Engineer: The target is an HPt domain-containing protein from Planctomycetota, possibly just one domain of it, and the binder is an antibody Fv.

Target: MSSDDINLFTALSVFIRNAPRHIDRIIDAAEMEDMPRVEELAAKLSVCSDMAQLAGFVERAKDIIVAARERKPAVVRNLADGLKQAFEQMINFIDQTAVEQRLELEETSGAII

Starting design: VH: QVQLVQSGGGLVKPGGSLRLSCAASGFTFSKHEMSWIRQAPGKGLEWVSDITGLFDLTEYADFVKGRLTISRDNVKNSMYLHMNSLRVEDTAVYYCARTKNEAYVWGQGTLVTVSA VL: EIVMTQSPGTLSLSPGETATLSCRASQMDPLPSLAWYQQRRGQAPRLLIYGASNRDTDTPDRFRGSGSGTDFILTISRLEPEDFAVYYCQYTSFPPTTFGQGTKLEIK

Computed backbone of the complex, before any changes:
């Protein structure tokens, strides 16, 4: 395993661990209509997402930044909800893949009669 | 108005257990990160644990991992700190906090005394 | 883990003077988040500054936060008697969200 692979795995693990907290903070700032704060939080998310090579989350963070700069609170709130949903989908996909791999391993291990 | 009302502290012997409670009102509890911070008598502030609103994910300071468990009940708008295997060095005022703007809004504090 | 180091440990001043409190992070975070709290004797901490430089709604304008990178400053102009307390900085970006050891601001 190369050092680049280890660095990416670490960055992805850090992202998964911290993203729920960060998304909660973005949603809270959006509800308070604190657009400068939304920009700052979304910029941090963009950096973390880029380190983990999650281009979809980088683009979502950029869309939030643009909407916050344009002072569009309702658009920001909708985008933040979309960000939460995208994260939930990613976690569900990861969990489903891990379950499928475990079941395949159990089938190959337990298939010997 | 935001209120965090704490309870459940007291005197306990080493190796004992306590459950601290933090009842919240004045905000949408289920959407907010909540934290525990402690302060030993005459000492500084020390972060203990937090729990997110999204998926109830938890993090713990290294010194308390395995002994303390944070949880939340969104129906009762309450957060808990389940404390087990308590040591004398766990003696402190324990604060619950709600995160606002990446900073804390604090409860009044609950004293936990661990003494033989 | 980022360690926050505050200086001085104790600062002795008179009302009307200006206090300068320092907080230094042990390593660079490209987008750090920092809070300042006041704690009067026997009370819970109170938020003063979030995001290094933003005053909370109840924070008087004589409190000013500044700094970036690893070096952060809390300035308290025109000290009032109620300002004599302990002040903590906190790294708030990601857990562990560590606190500095505190600066005691006491009346000379």
């Amino acid at each position: 395993m190369s050092s680049d692979d280890i660095n990416l795995f670490t960055a992805l693990s850090v992202f998964i661990r911290n993203a729920p907290r960060h998304i909660d903070r973005i949603i809270d700032a959006a509800e308070m209509e604190d657009m400068p704060r939304v920009e700052e939080l979304a910029a941090k998310l963009s950096v973390c997402s880029d380190m983990a090579q999650l281009a979809g989350f980088v683009e979502r963070a950029k869309d939030i930044i643009v909407a916050a700069r344009e002072r569009k609170p309702a658009v920001v709130r909708n985008l933040a909800d979309g960000l939460k949903q995208a994260f939930e989908q990613m976690i569900n996909f990861i969990d489903q893949t891990a379950v499928e791999q475990r079941l395949e391993l159990e089938e190959t291990s337990g298939a010997i009669i | 108005q935001v209120q965090l009302v704490q309870s459940g502290g007291g005197l306990v012997k080493p190796g004992g257990s306590l459950r601290l409670s933090c009842a919240a009102s004045g905000f949408t509890f289920s959407k907010h990160e909540m934290s525990w911070i402690r302060q030993a008598p005459g000492k500084g502030l020390e972060w203990v644990s937090d729990i997110t609103g999204l998926f109830d994910l938890t993090e713990y300071a290294d010194f308390v991992k395995g002994r303390l468990t944070i949880s939340r009940d969104n129906v009762k708008n309450s957060m808990y700190l389940h404390m087990n295997s308590l040591r004398v060095e766990d003696t402190a005022v324990y604060y619950c906090a709600r995160t606002k703007n990446e900073a804390y809004v604090w409860g009044q504090g609950t004293l936990v005394t661990v003494s033989a | 883990e980022i360690v926050m180091t505050q200086s001085p440990g104790t600062l002795s001043l008179s009302p009307g003077e200006t206090a300068t409190l320092s907080c230094r992070a042990s390593q660079m975070d490209p987008l750090p988040s920092l809070a300042w709290y006041q704690q009067r004797r026997g009370q819970a901490p109170r938020l003063l500054i979030y995001g290094a430089s933003n005053r909370d709604t109840d924070t008087p304008d004589r409190f000013r936060g500044s700094g970036s990178g690893t070096d952060f400053i809390l300035t308290i102009s025109r000290l009032e008697p109620e300002d004599f307390a302990v002040y903590y900085c906190q790294y708030t970006s990601f857990p562990p969200t560590t606190f500095g050891q505190g600066t005691k601001l006491e009346i000379k």

How does the design sit on the target?

Analyst: The prediction cannot place it with any confidence. All structures and binding effects here are calculated, and only experiments could confirm them. Residues are numbered sequentially along each chain. Binder residues are marked VH or VL, and the rest belong to the target.

Engineer: The first round pairs VH E102D in CDR-H3 with VL P95Q in CDR-L3. What happens?

Analyst: Predicted affinity decreases. One mutation shortens an acidic side chain and the other removes a rigid proline, but neither design docks reliably, so contacts cannot explain the drop. The starting design remains the working design.

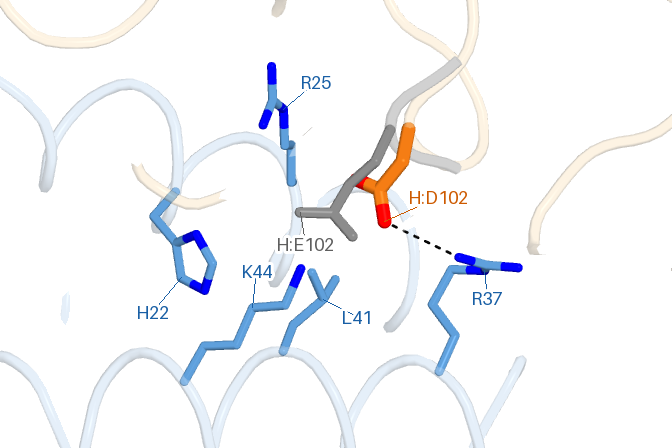
VH E102D near target H22, R25, R37, L41 and K44, with the old side chain gray, the new one orange and target residues blue. Here and below, any dashes link polar atoms that lie close in one sampled model; the text follows the consensus of the predictions, so the two can differ.

Engineer: What about VH G53R and T99V with VL Y50W and T92L?

Analyst: Together they are expected to hurt. They add bulk or hydrophobicity to CDR-H2, CDR-H3, the VL framework and CDR-L3, respectively. The placement stays uncertain, no single mutation can be blamed, and all are dropped.

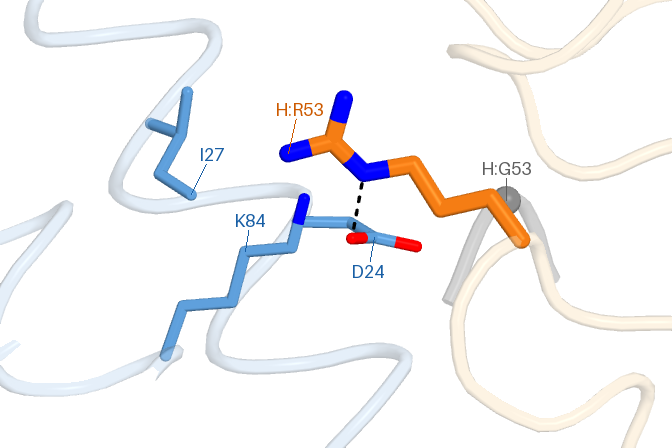
VH G53R with target D24, I27 and K84.

Engineer: And VH D50V alone, in CDR-H2?

Analyst: It lowers predicted affinity. Valine removes a negative charge, though without a dependable pose there is no contact to account for the loss. The aspartate stays.

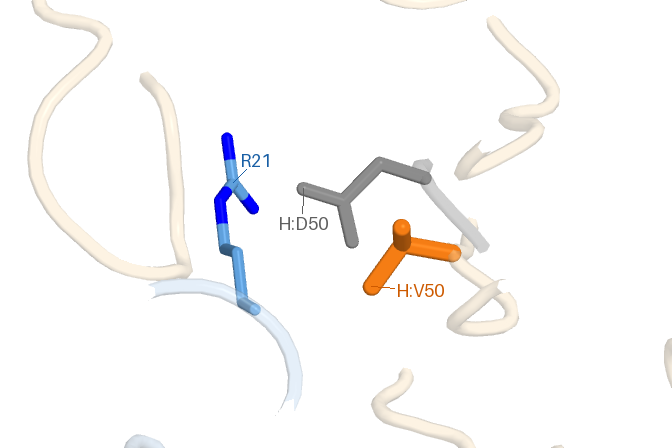
VH D50V beside target R21.

Engineer: What does VH K100V do in CDR-H3?

Analyst: Predicted affinity increases, and this becomes the working design. The Fv now settles against the target's helices, although VH V100 itself makes no consistent contact. The benefit may be indirect: a compact hydrophobic residue could shape the loop better than a long, charged lysine.

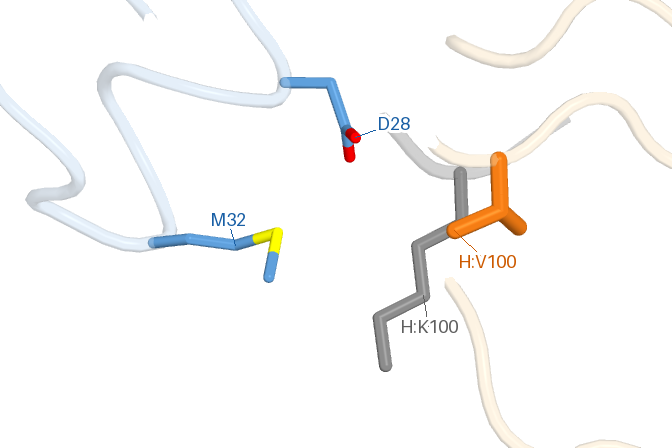
VH K100V with target D28 and M32.

Engineer: Next come VH E59W in CDR-H2 and VH E102M.

Analyst: These are expected to hurt badly, and the pose becomes uncertain again. In the working design, VH E59 forms a salt bridge with R17, while VH E102 lies against R25 and pairs with R25, R37 and K44. Uncharged replacements probably suit this basic surface poorly, though their effects cannot be separated. Both glutamates stay.

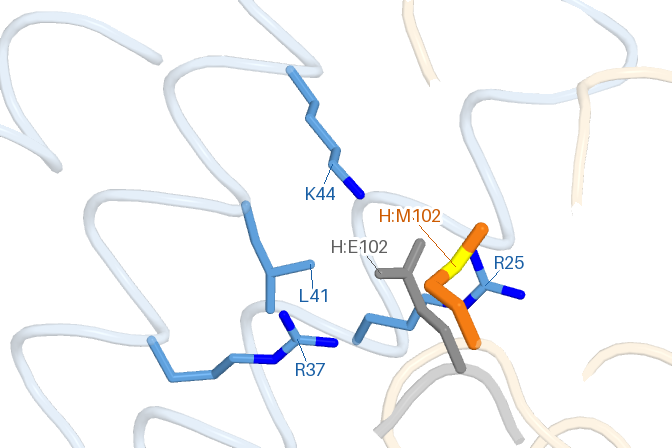
VH E102M laid onto the earlier design's pose, with target R25, R37, L41 and K44.

Engineer: How do VH L54S and L57W fare in CDR-H2?

Analyst: Predicted affinity is about unchanged. VH L54 nestles against I23, D24, I27 and K84, with a backbone hydrogen bond to D24. Serine keeps that bond and the K84 contact and adds a hydrogen bond to D24, but loses the isoleucines. Tryptophan at VH 57 retains P20 and reaches F87 and I91. The gains and losses may cancel, and neither mutation is kept.

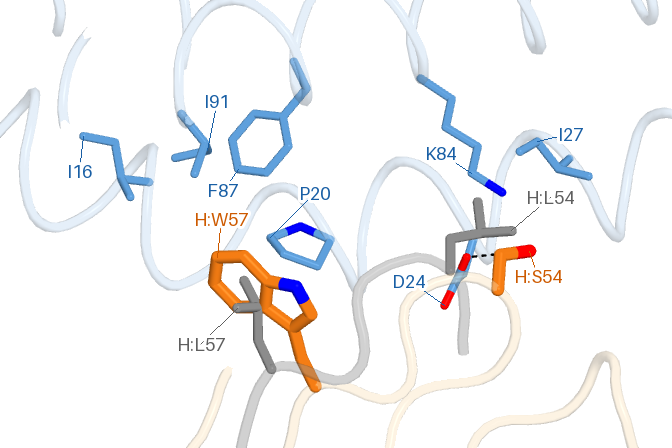
VH L54S and L57W with target I16, P20, D24, I27, K84, F87 and I91.

Engineer: And VH L54V by itself?

Analyst: It is expected to make little difference. The shorter valine holds on to D24 and K84, backbone bond included, but no longer reaches I23 or I27. VH T52 also loses contact with P20, and VH E59 stops resting against R17. Leucine's full reach seems dispensable, but the working design stays as it is.

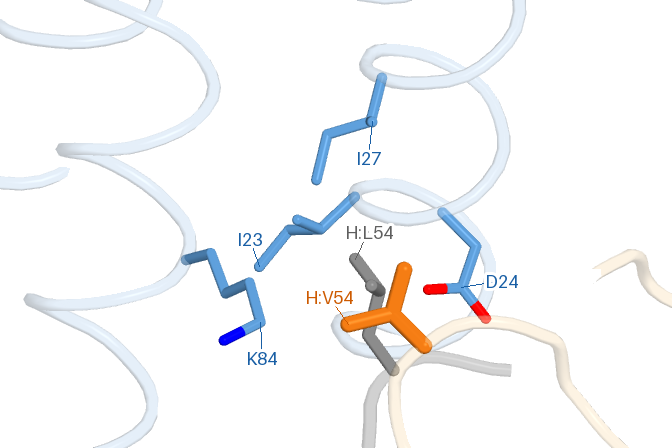
VH L54V among target I23, D24, I27 and K84.

Engineer: What about VH N101E in CDR-H3?

Analyst: Predicted affinity decreases. The asparagine only grazes R37, and with glutamate the Fv has no reliable placement. Repulsion from nearby D34 is conceivable, but no contact demonstrates it. The mutation is dropped.

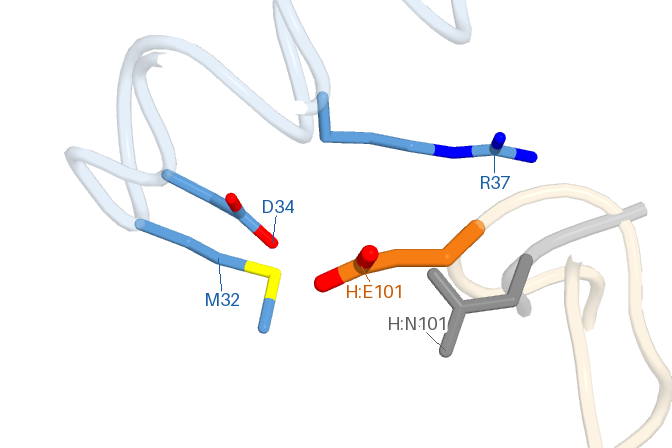
VH N101E near target M32, D34 and R37.

Engineer: Now VH L54V, N101R and E102D arrive with VL P30D in CDR-L1.

Analyst: Predicted affinity increases sharply, making this the working design. VH V54 fits among P20, I23, D24, K84 and F87 and keeps its backbone bond. VH R101 lies against M32 and makes a backbone hydrogen bond to D28. VH D102 retains the salt bridges to R25 and R37 but gives up K44, which now has a backbone hydrogen bond with VL D30, where proline had no lasting contact.

Elsewhere, VH F55 gains I91 and VL L31 gains H22. Against that, VH K31 loses a salt bridge to E31, and VH E33 comes close to the similarly charged D24. The broader fit may explain the gain, but the credit belongs to the set.

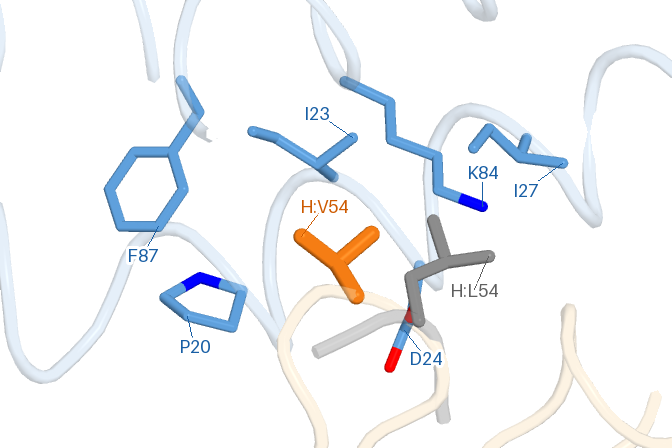
VH L54V with target P20, I23, D24, I27, K84 and F87.

Engineer: What follows from VH D102W?

Analyst: A large decrease in predicted affinity. The aspartate bridges R25 and R37, whereas the tryptophan variant cannot be placed confidently. A bulky neutral ring is probably a poor substitute for a charge between arginines, and it is not kept.

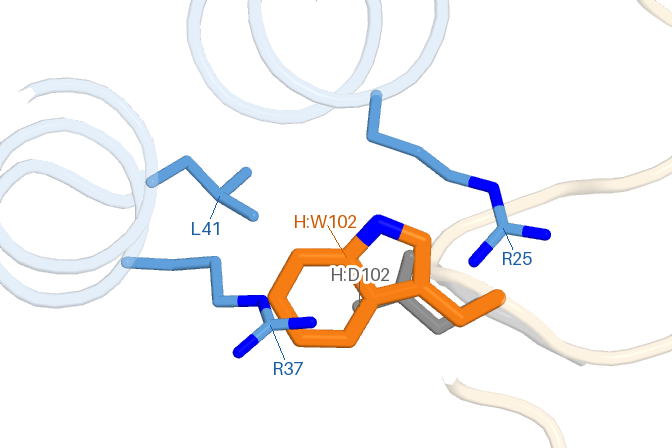
VH D102W laid onto the earlier design's pose, with target R25, R37 and L41.

Engineer: And VH D102Y?

Analyst: This is also expected to hurt greatly. Tyrosine does find partners, touching A29, M32 and R37 and hydrogen bonding to D34. VL S93 gains a backbone bond to R25, while VL L31 loses H22. The new contacts apparently cannot replace the salt bridges, so aspartate stays.

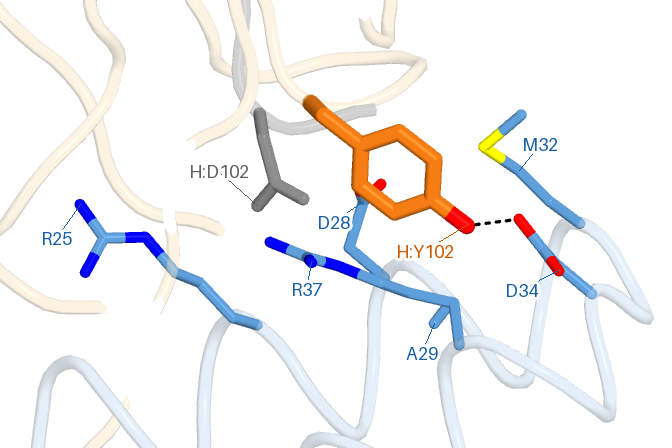
VH D102Y with target R25, D28, A29, M32, D34 and R37.

Engineer: How about VL P32G in CDR-L1 with VL S93T in CDR-L3?

Analyst: The pair is expected to help and joins the working design. Both positions are peripheral: VL 32 brushed R37 and K44 and now brushes only R37, while VL 93 still skims R25. Their neighbours change more. VL D30 settles against K44, and VL L31 gains contact with R21 and a backbone bond to R37, though VL F94 loses R21. Glycine's flexibility may let CDR-L1 fit more closely, but this round cannot separate the mutations.

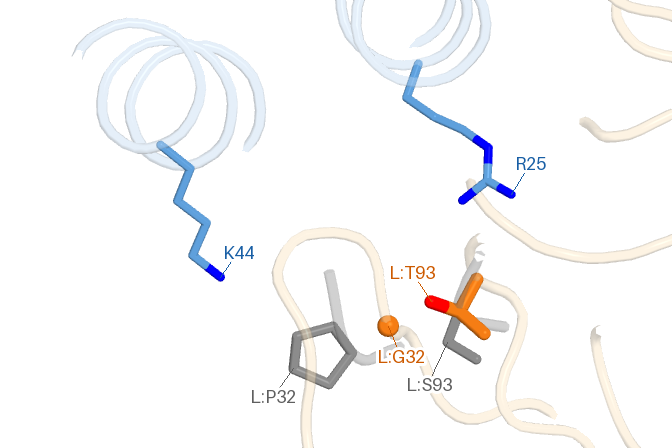
VL P32G and S93T with target R25 and K44.

Engineer: Next are VH G53A and T99Y with VL L31S and F94Y.

Analyst: Predicted affinity stays roughly level. VH 53 keeps its backbone bond to D24, and VH 99 stays against R25. Serine at VL 31 keeps the R37 backbone bond but trades leucine's contacts with R21, H22 and R25 for a hydrogen bond to K44. Tyrosine at VL 94 shifts from N18 to R21 and H22, hydrogen bonding to the histidine.

VL D29 takes over K44 from VL D30, while VH D102 loses its R25 bridge and approaches the acidic D28 and D34. This looks like an even exchange, and none of it is kept.

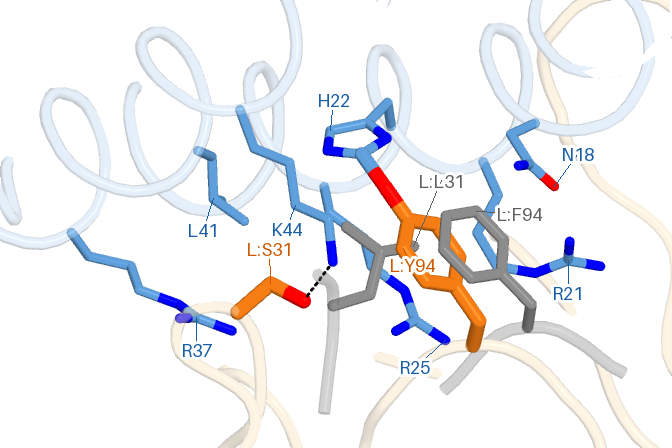
VL L31S and F94Y with target N18, R21, H22, R25, R37, L41 and K44.

Engineer: What does VH H32R do in CDR-H1?

Analyst: Predicted affinity falls steeply. Histidine has only a glancing contact with E31, and arginine forms a salt bridge with D28. However, VH V54 loses P20 and I23, and VH F55 leaves I91 for P20, K84 and E88. The new bridge may come at the cost of CDR-H2's hydrophobic fit. Histidine stays.

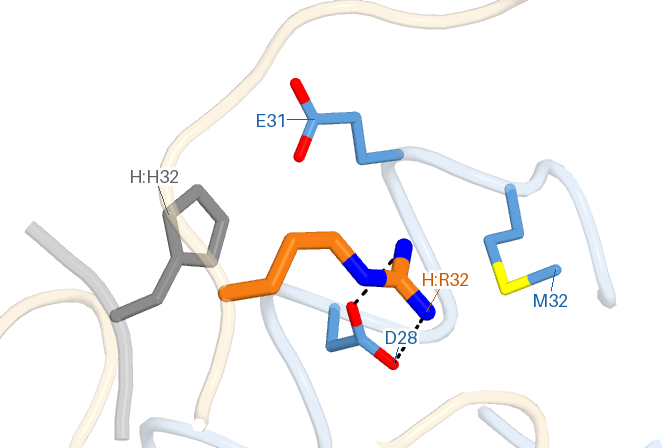
VH H32R with target D28, E31 and M32.

Engineer: And VH V100N?

Analyst: It is expected to hurt severely and is dropped. Valine just brushes D28, and asparagine brushes D28 and M32, which hardly explains the loss. Since valine also outperformed lysine, a hydrophobic, beta-branched residue may support the loop's shape.

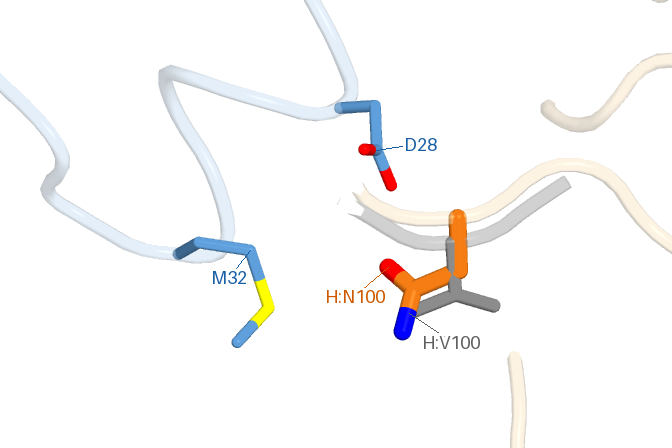
VH V100N beside target D28 and M32.

Engineer: What happens with VL T93S, restoring the original serine?

Analyst: Predicted affinity increases, and the working design takes it. Either residue only skims R25, so contacts offer no explanation. The reversal does isolate VL P32G as the helpful half of the earlier pair.

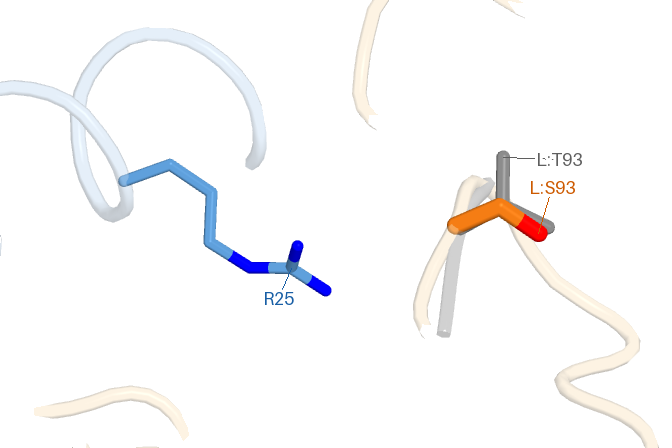
VL T93S beside target R25.

Engineer: How do VH R101W and VL S33R, in CDR-L1, fare together?

Analyst: They are expected to hurt. Tryptophan preserves the D28 backbone bond and M32 contact and adds D34. Arginine at VL 33 forms a salt bridge with D34 but presses against the positive R37, which serine merely grazed. VH K31, H32 and E33 gain contacts, while VL D30 no longer rests against K44 and VL L31 loses R21 and H22. Repulsion and a looser CDR-L1 may outweigh the gains. Neither mutation is isolated, and neither is kept.

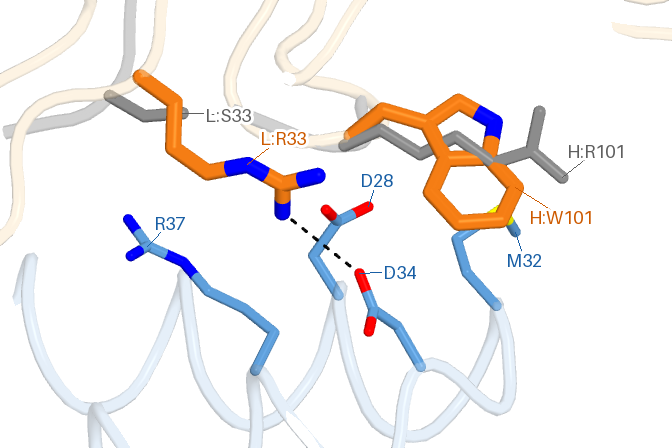
VH R101W and VL S33R with target D28, M32, D34 and R37.

Engineer: And VH F55G in CDR-H2?

Analyst: Predicted affinity decreases heavily. Phenylalanine lies against F87 and I91, and with glycine the pose is no longer dependable. Removing the ring probably takes away a hydrophobic anchor and may also loosen the loop. Phenylalanine stays.

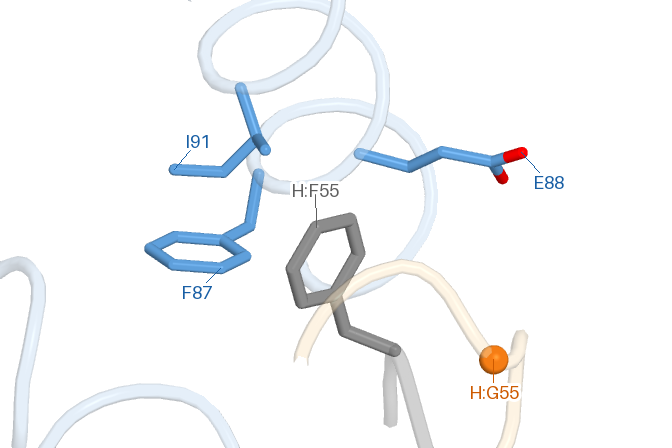
VH F55G with target F87, E88 and I91.

Engineer: Which design comes out best overall?

Analyst: The one carrying VH L54V, K100V, N101R and E102D with VL P30D and P32G. Its predicted affinity is far higher than at the start, and its interface is modelled with confidence.

Final design: VH: QVQLVQSGGGLVKPGGSLRLSCAASGFTFSKHEMSWIRQAPGKGLEWVSDITGVFDLTEYADFVKGRLTISRDNVKNSMYLHMNSLRVEDTAVYYCARTVRDAYVWGQGTLVTVSA VL: EIVMTQSPGTLSLSPGETATLSCRASQMDDLGSLAWYQQRRGQAPRLLIYGASNRDTDTPDRFRGSGSGTDFILTISRLEPEDFAVYYCQYTSFPPTTFGQGTKLEIK

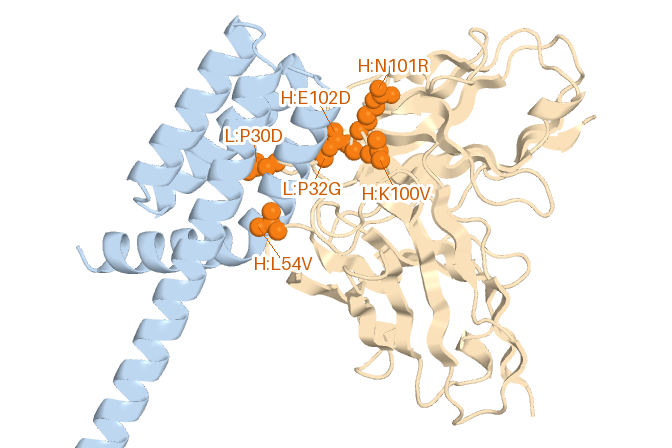
The whole final complex, with the target pale blue, the binder pale orange and side chains that differ from the start as orange spheres.

Engineer: So what does this target want from a binder?

Analyst: The predictions favor acidic side chains facing its arginines: VH D102 at R25 and R37, supported by VH E33 at R25, VH D50 at R21 and VH E59 at R17. They also favor hydrophobic cover for the patch around P20, I23, F87 and I91, with an aromatic ring at VH 55 and more latitude at VH 54.

Backbone hydrogen bonds link VH G53 and V54 to D24, VH R101 to D28, VL D30 to K44 and VL L31 to R37. Residues that scarcely touch the target matter too, with valine preferred at VH 100, glycine at VL 32 and serine at VL 93.

The predictions argue against aromatics in place of the acid at VH 102, lysine or asparagine at VH 100, glutamate at VH 101 and removal of the VH 55 ring. They also disfavor arginine at VH 32, where a new salt bridge comes with a disturbed hydrophobic fit.